Biochemist: What surface does the binder cover on the target, 7,8-dihydroneopterin aldolase from Alloprevotella?

The target sequence: MIEIALHQLQFYAFHGCLPQERVVGGDYTVDVHLILPDATTAIEEDDLNGTVNYAGVYEVVREEMEKPSNLLEHVCGRINRRLLTTFPLISAVTLTLTKVNPPIGAACLGASVTITTKREEV

The starting minibinder: GDAAAAAAEDDRWDAENILQLALYGARNALSGSDNVDSSLTTRERLERILRVIKELLDGDSPAARAMDPSTRDELKDLKREVEEALQ

Structure prediction before any mutation:
């Protein structure tokens, strides 16, 4: 078993329920944590087919982040589903999507949603 | 309880949230981050922020009508700041 992580992927995106968020946009970060239950061929054989390409993971995240949505939960759900369907070696995805400096009327460094999706749930 | 009073409170909250969005938006645009996706330039971010500020200050939206005087004053100050940054 191996765990692969992409830390603090940074995006500018237009999510949120406040209509002005669709105009102004905002800063977001995404943390991705992948579980690959069998990595024997990557570990022992240096075989690219035994692991997941980080650039491909990033591309899935980027494409879904470009689609404005009301709920961060909805964005996370789309990303996790696509990662599982695109990369058969992944058994589970944990994703944290953070809206930086959210417009909540108080000083706040970020508001985040964390969703774990397992292959059996897809 | 009055439904009209509850609706007015929500609209006032929207105005405050728009102010917060514009404040952090402007600060973050001016701070510059090497790691941020470059889909919008700093100038484009500030221009969009200015548009949102002007629509709230000069428009007739429910949020514009419900806005507290202090929120309006802060938006006017921010508008001036953003306009200066765009010069």
């Amino acid at each position: 078993m191996i765990e692969i992580a992409l830390h603090q992927l940074q995006f500018y995106a237009f999510h949120g329920c406040l209509p002005q968020e669709r105009v102004v946009g905002g800063d977001y970060t995404v943390d991705v944590h992948l579980i690959l239950p069998d990595a024997t061929t990557a570990i022992e054989e240096d075989d690219l087919n035994g692991t997941v390409n980080y650039a491909g993971v990033y591309e899935v995240v980027r494409e879904e982040m470009e689609k404005p949505s009301n709920l961060l939960e909805h964005v996370c759900g789309r990303i996790n589903r696509r990662l599982l369907t695109t990369f058969p070696l992944i058994s589970a995805v944990t994703l944290t999507l953070t809206k930086v400096n959210p417009p909540i009327g108080a000083a706040c460094l970020g508001a985040s949603v964390t969703i774990t999706t397992k292959r059996e749930e897809v | 309880g009055d439904a009209a009073a509850a609706a007015a409170e929500d609209d006032r909250w929207d105005a405050e949230n728009i102010l917060q969005l514009a404040l952090y938006g402007a600060r973050n645009a001016l701070s510059g981050s090497d790691n941020v996706d470059s889909s919008l330039t700093t100038r484009e971010r500030l221009e969009r922020i200015l548009r949102v500020i002007k629509e709230l200050l000069d428009g007739d939206s429910p949020a514009a009508r419900a806005m507290d005087p202090s929120t309006r004053d802060e938006l006017k100050d921010l508008k001036r700041e953003v306009e200066e940054a765009l010069q």

Structural biologist: It covers a short helix, neighboring strands and loops, using two helices and the loop between them. All structures and binding changes here are computed, not measured.

Biochemist: The first trial makes L21R and V36A. Leu21, in the binder's first helix, packs against target Gln20, Glu21, Val24 and Pro103; loop residue Val36 grazes target Gln10, Tyr12 and Asp27. Which is predicted to bind more strongly, variant or start?

Structural biologist: The start, by a wide predicted margin. No reliable complex emerges. Burying a charge against target Val24 and Pro103 is probably costly, though V36A may contribute.

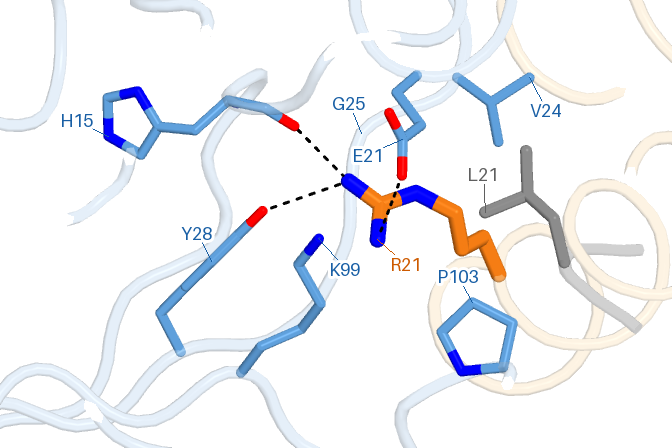
L21R near target Glu21, Val24 and Pro103, with the old side chain gray, the new one orange and target residues blue. Each close-up shows one of several predicted models, with close polar atoms joined by dashes; some don't hold up in repeat predictions, and the text doesn't count them.

Biochemist: Where do Y24R and D37P rank? Tyr24, in the first helix, rests on target Asn101; loop residue Asp37 skims target Gln10, Phe11 and Tyr12.

Structural biologist: Below the start in the predictions. Arg24 hydrogen-bonds to the target backbone at Gly25, Val100 and Asn101, and binder Val36 settles against target Gln10 and Phe11, but binder Asn28 loses its bond to Asn101. The new bonds may not compensate for the lost aromatic ring.

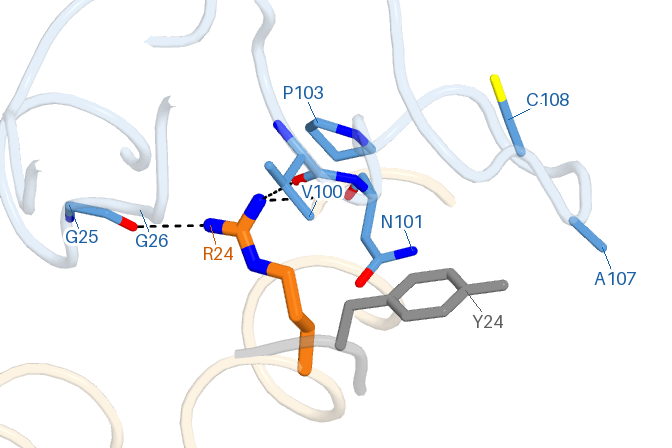
Y24R with target Gly25, Val100 and Asn101.

Biochemist: Do I18E and N35D tighten predicted binding? Ile18, in the first helix, lies against target Leu18 and Gln20; loop residue Asn35 brushes target Gln10.

Structural biologist: No, predicted binding is far weaker, with no dependable placement. Losing isoleucine's fit is a plausible cause.

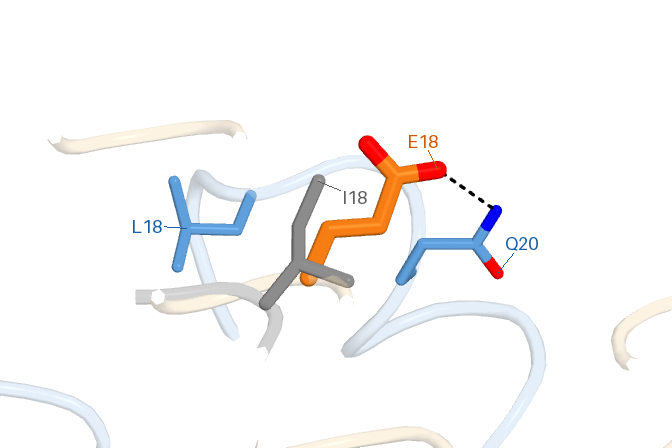
I18E with target Leu18 and Gln20.

Biochemist: Rank N28S, D37P and S39P together. Asn28, in the first helix, hydrogen-bonds to target Asn101. In the loop, Asp37 skims the target strand and Ser39 has no steady partner.

Structural biologist: The variant is predicted to bind more strongly and becomes the running best. Ser28 hydrogen-bonds to target Asp27, and Pro39 packs against target Tyr12 and Phe14. Binder Asn17 gains target Ile104, while binder Leu40 leaves Tyr12 and binder Arg45 loses its salt bridge to Asp27. The prolines may stiffen the loop, but no substitution can claim sole credit.

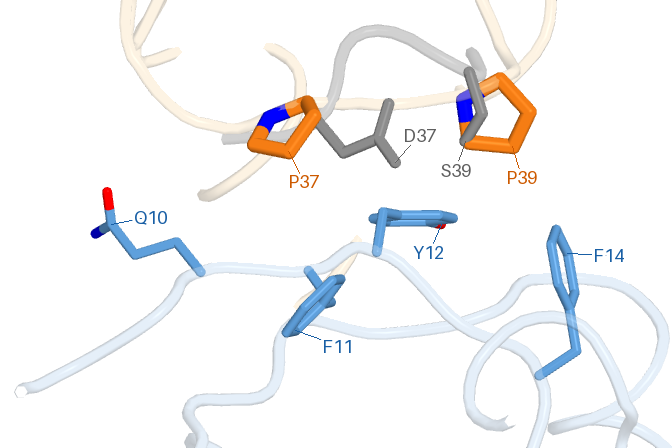
D37P and S39P with target Phe11, Tyr12 and Phe14.

Biochemist: Where do the loop substitutions N35K and L40F fall? Asn35 brushes target Gln10, and Leu40 leans on target Phe14.

Structural biologist: Below the running best in the predictions. Both keep the same partners, so the contacts don't explain it.

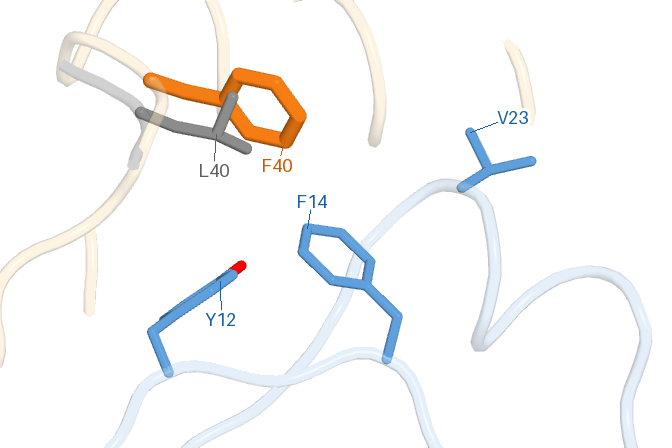
L40F with target Tyr12, Phe14 and Val23.

Biochemist: In the second helix, Arg45 packs against target Tyr12, and Ile49 against target Val24. Is the variant with R45K and I49V predicted to bind more tightly?

Structural biologist: Yes, its computed binding is tighter, and both substitutions carry forward. Lys45 keeps Tyr12, while Val49 only grazes Val24. Smaller side chains may let the helix seat better, though no new contact shows that.

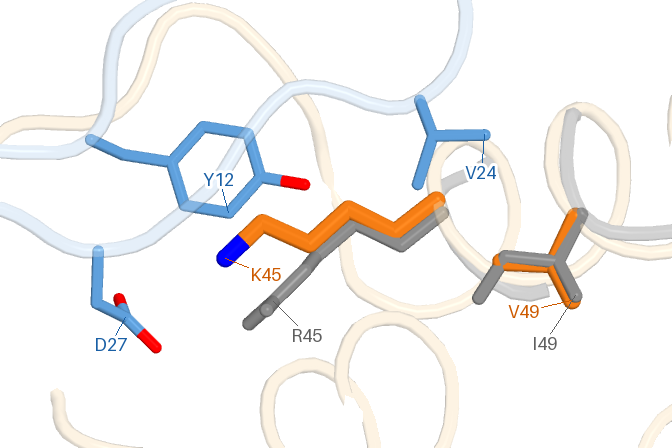
R45K and I49V with target Tyr12, Val24 and Asp27.

Biochemist: Which has the stronger modelled binding, the running best or I18T with P39T? Ile18 contacts target Leu18 and Gln20, and Pro39 contacts target Phe14.

Structural biologist: The running best is predicted to be much stronger. Thr18 hydrogen-bonds to Gln20 but gives up the packing, and Thr39 hardly reaches Phe14. One polar bond probably cannot replace that nonpolar contact.

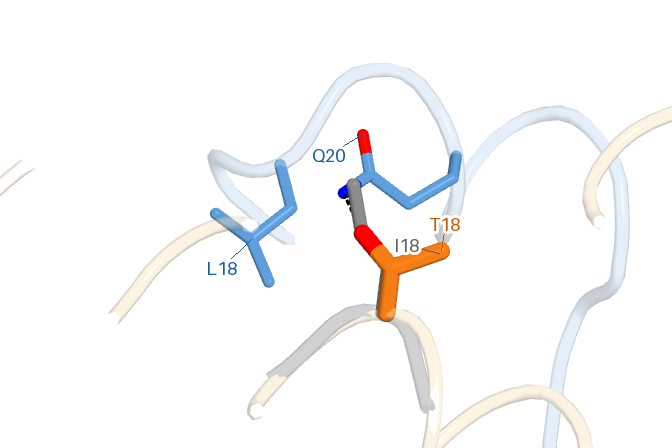
I18T with target Leu18 and Gln20.

Biochemist: How do I18L and L40M rank? Ile18 sits on target Leu18 and Gln20, and Leu40 on target Phe14.

Structural biologist: Far lower in the predictions, without a trustworthy complex. Both substitutions remain hydrophobic, so shape seems to matter at one or both sites.

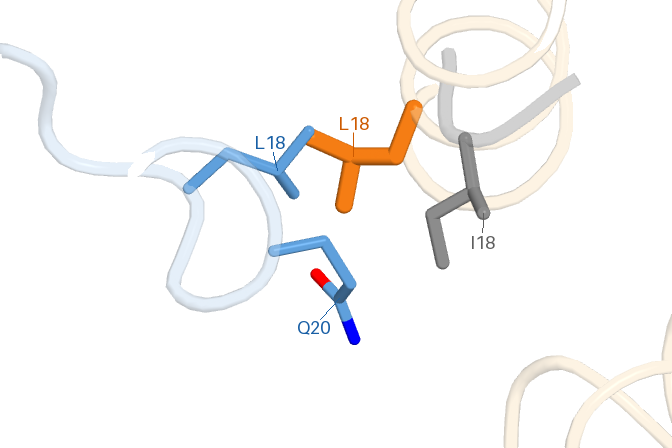
I18L, overlaid on the earlier design's pose, with target Leu18 and Gln20.

Biochemist: Are N17E and L40H expected to strengthen binding? Asn17, in the first helix, contacts target Pro103 and Ile104 and hydrogen-bonds to the Gly105 backbone. Leu40 touches target Phe14.

Structural biologist: No, expected binding is far weaker, and the placement is uncertain. A charge may suit that largely nonpolar target loop poorly, or Leu40's fit may be missed.

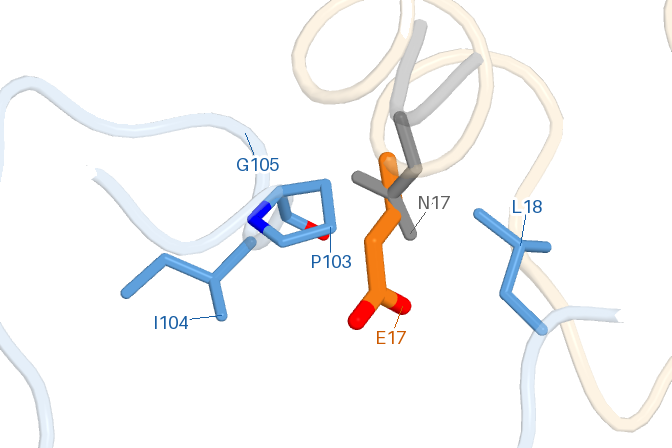
N17E, overlaid on the earlier design's pose, with target Pro103, Ile104 and Gly105.

Biochemist: Rank V36L with P39V. Val36 packs against target Gln10 and Phe11, and Pro39 against target Phe14.

Structural biologist: The running best is far ahead in predicted binding; the variant finds no convincing position. Leucine may crowd the target strand, and losing proline may loosen the binder loop.

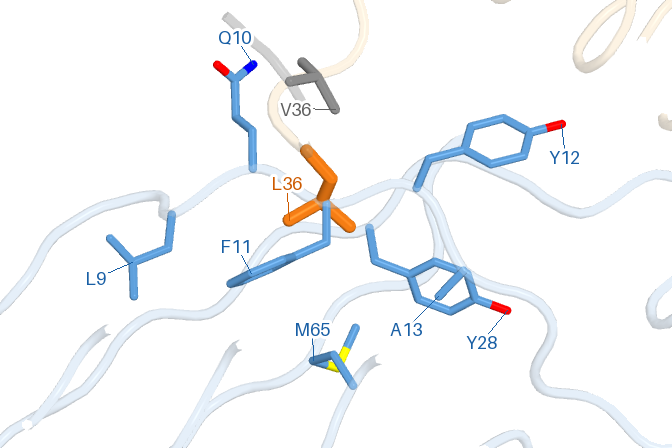
V36L, overlaid on the earlier design's pose, with target Gln10, Phe11 and Tyr12.

Biochemist: Where do R48H and R51T fall? In the second helix, Arg48 lies against target Val23 and hydrogen-bonds to its backbone, while Arg51 just brushes it.

Structural biologist: Far below the running best, as modelled, with no reliable complex. Histidine probably lacks the reach to do both of Arg48's jobs.

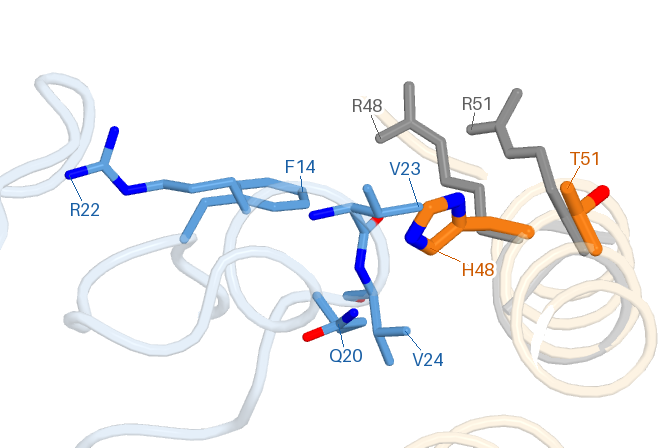
R48H and R51T, overlaid on the earlier design's pose, with target Arg22, Val23 and Val24.

Biochemist: Is computed binding tighter with G25A and R48F? Gly25, in the binder's first helix, grazes target Val24, and Arg48 holds target Val23.

Structural biologist: No, it is predicted to be far weaker, with no settled placement. Phenylalanine cannot supply arginine's hydrogen bond, although alanine's added methyl could also crowd the interface.

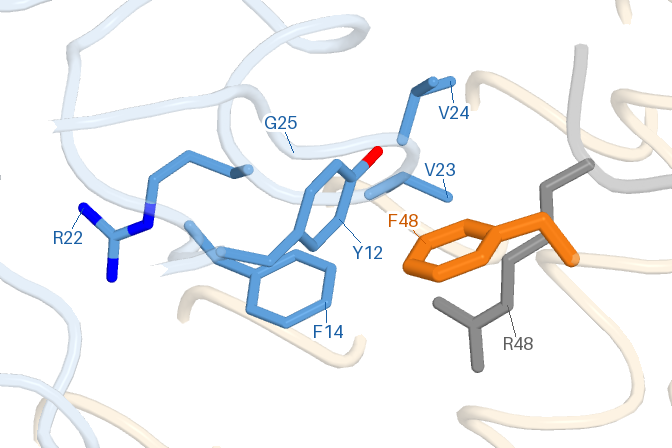
R48F with target Phe14, Val23 and Val24.

Biochemist: Compare I18Q and S28Y with the running best. Ile18 packs against target Leu18 and Gln20; Ser28 hydrogen-bonds to target Asp27.

Structural biologist: The running best is predicted to bind far more strongly, and the variant has no credible pose. Charged, polar and hydrophobic replacements for Ile18 have all accompanied large losses, suggesting its shape matters, though each came with another substitution.

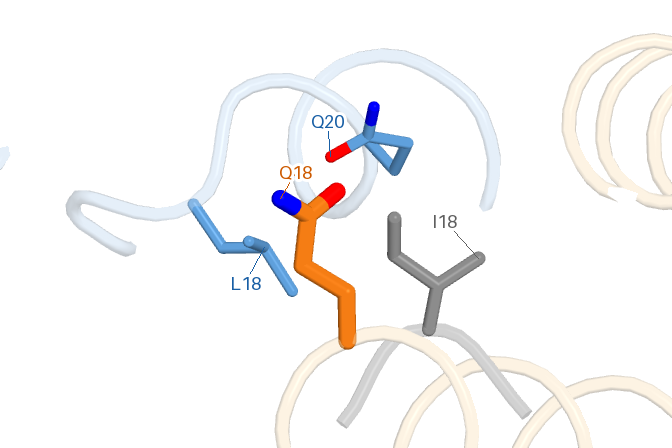
I18Q, overlaid on the earlier design's pose, with target Leu18 and Gln20.

Biochemist: How do D14G, S28Y and K45Y rank? Asp14, in the first helix, skims target Leu18, Ser28 bonds to target Asp27, and Lys45 rests on target Tyr12.

Structural biologist: Far lower, by prediction. Gly14 and Tyr28 have no steady partners. Tyr45 packs against and hydrogen-bonds to Tyr12, and binder Asn17 and Tyr24 gain bonds to target Pro103 and Asp27, respectively. However, binder Pro37 loses a backbone hydrogen bond with Tyr12. The bulky rings may displace the loop, and glycine may destabilize the helix.

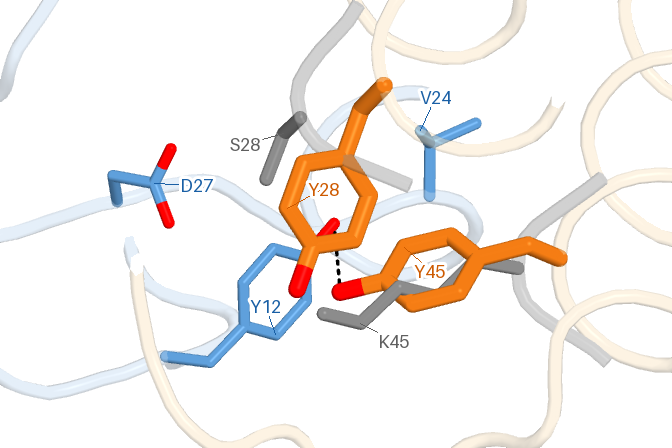
K45Y and S28Y with target Tyr12, Val24 and Asp27.

Biochemist: Is the variant with L21A, Y24M and V52A predicted to bind more tightly? Leu21 contacts target Gln20, Glu21, Val24 and Pro103, and Tyr24 contacts target Asn101. Val52, in the second helix, meets target Gln20, Val23 and Val24.

Structural biologist: No, predicted binding is far weaker, with no reliable complex. The alanines probably leave hollows around target Val24.

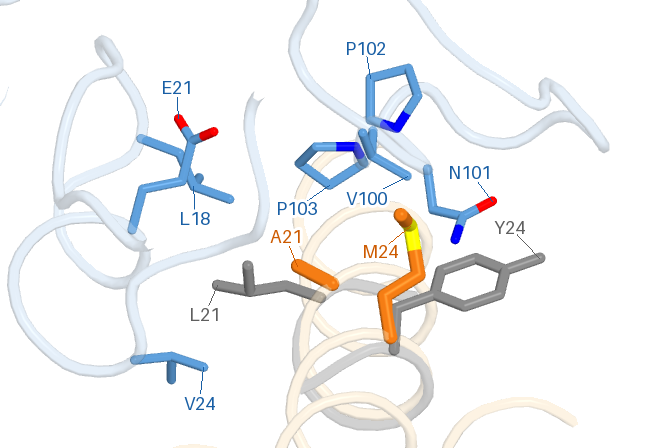
L21A and Y24M, overlaid on the earlier design's pose, with target Val24, Asn101 and Pro103.

Biochemist: Rank N17V with T41N. Asn17 touches target Pro103 and Ile104 and bonds to the Gly105 backbone; loop residue Thr41 has no steady partner.

Structural biologist: The variant appears stronger in the predictions and becomes the running best. Val17 keeps only Pro103, Asn41 has no steady contact, and binder Ile18 leaves target Leu18. Valine may suit the nonpolar proline ring, but the contacts don't clearly explain the gain.

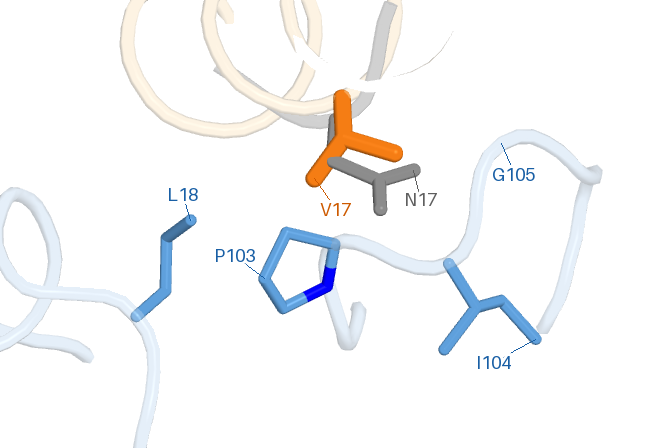
N17V with target Pro103, Ile104 and Gly105.

Biochemist: Which design is best overall?

Structural biologist: The one carrying N17V, N28S, D37P, S39P, T41N, R45K and I49V. Its interface is modelled with confidence, and it is predicted to bind far better than the start.

Its sequence: GDAAAAAAEDDRWDAEVILQLALYGARSALSGSDNVPSPLNTREKLERVLRVIKELLDGDSPAARAMDPSTRDELKDLKREVEEALQ

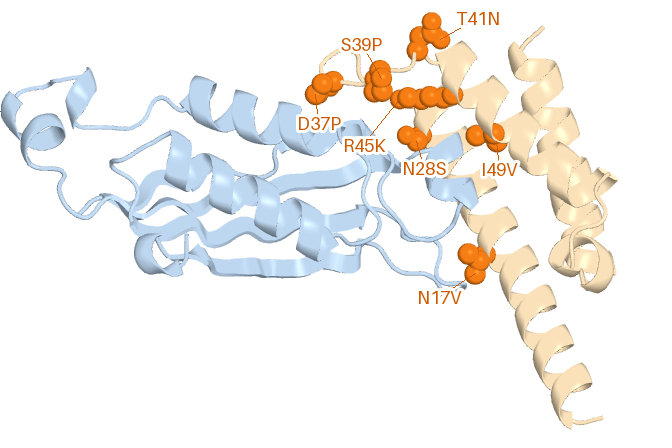
The final complex, with the target pale blue, the binder pale orange and side chains that differ from the start as orange spheres.

Biochemist: What does this target want from a binder?

Structural biologist: The predictions favor closely fitted nonpolar side chains around the target helix: binder Ile18, Leu21, Val49 and Val52, with Arg48 reaching the backbone of target Val23. Along the target loop from Asn101 to Ala106, they favor packing by binder Trp13, Val17 and Tyr24, with binder Gln20 bonding to the backbone.

Across target Gln10 to Phe14, they favor binder Val36, Pro37, Pro39, Leu40 and Lys45, with a small polar Ser28 facing target Asp27. They disfavor charges at binder positions 17, 18 and 21, rings at 28 and 48, and even conservative swaps of Ile18 or Leu40. Since substitutions always came in groups, each single-position preference remains an inference.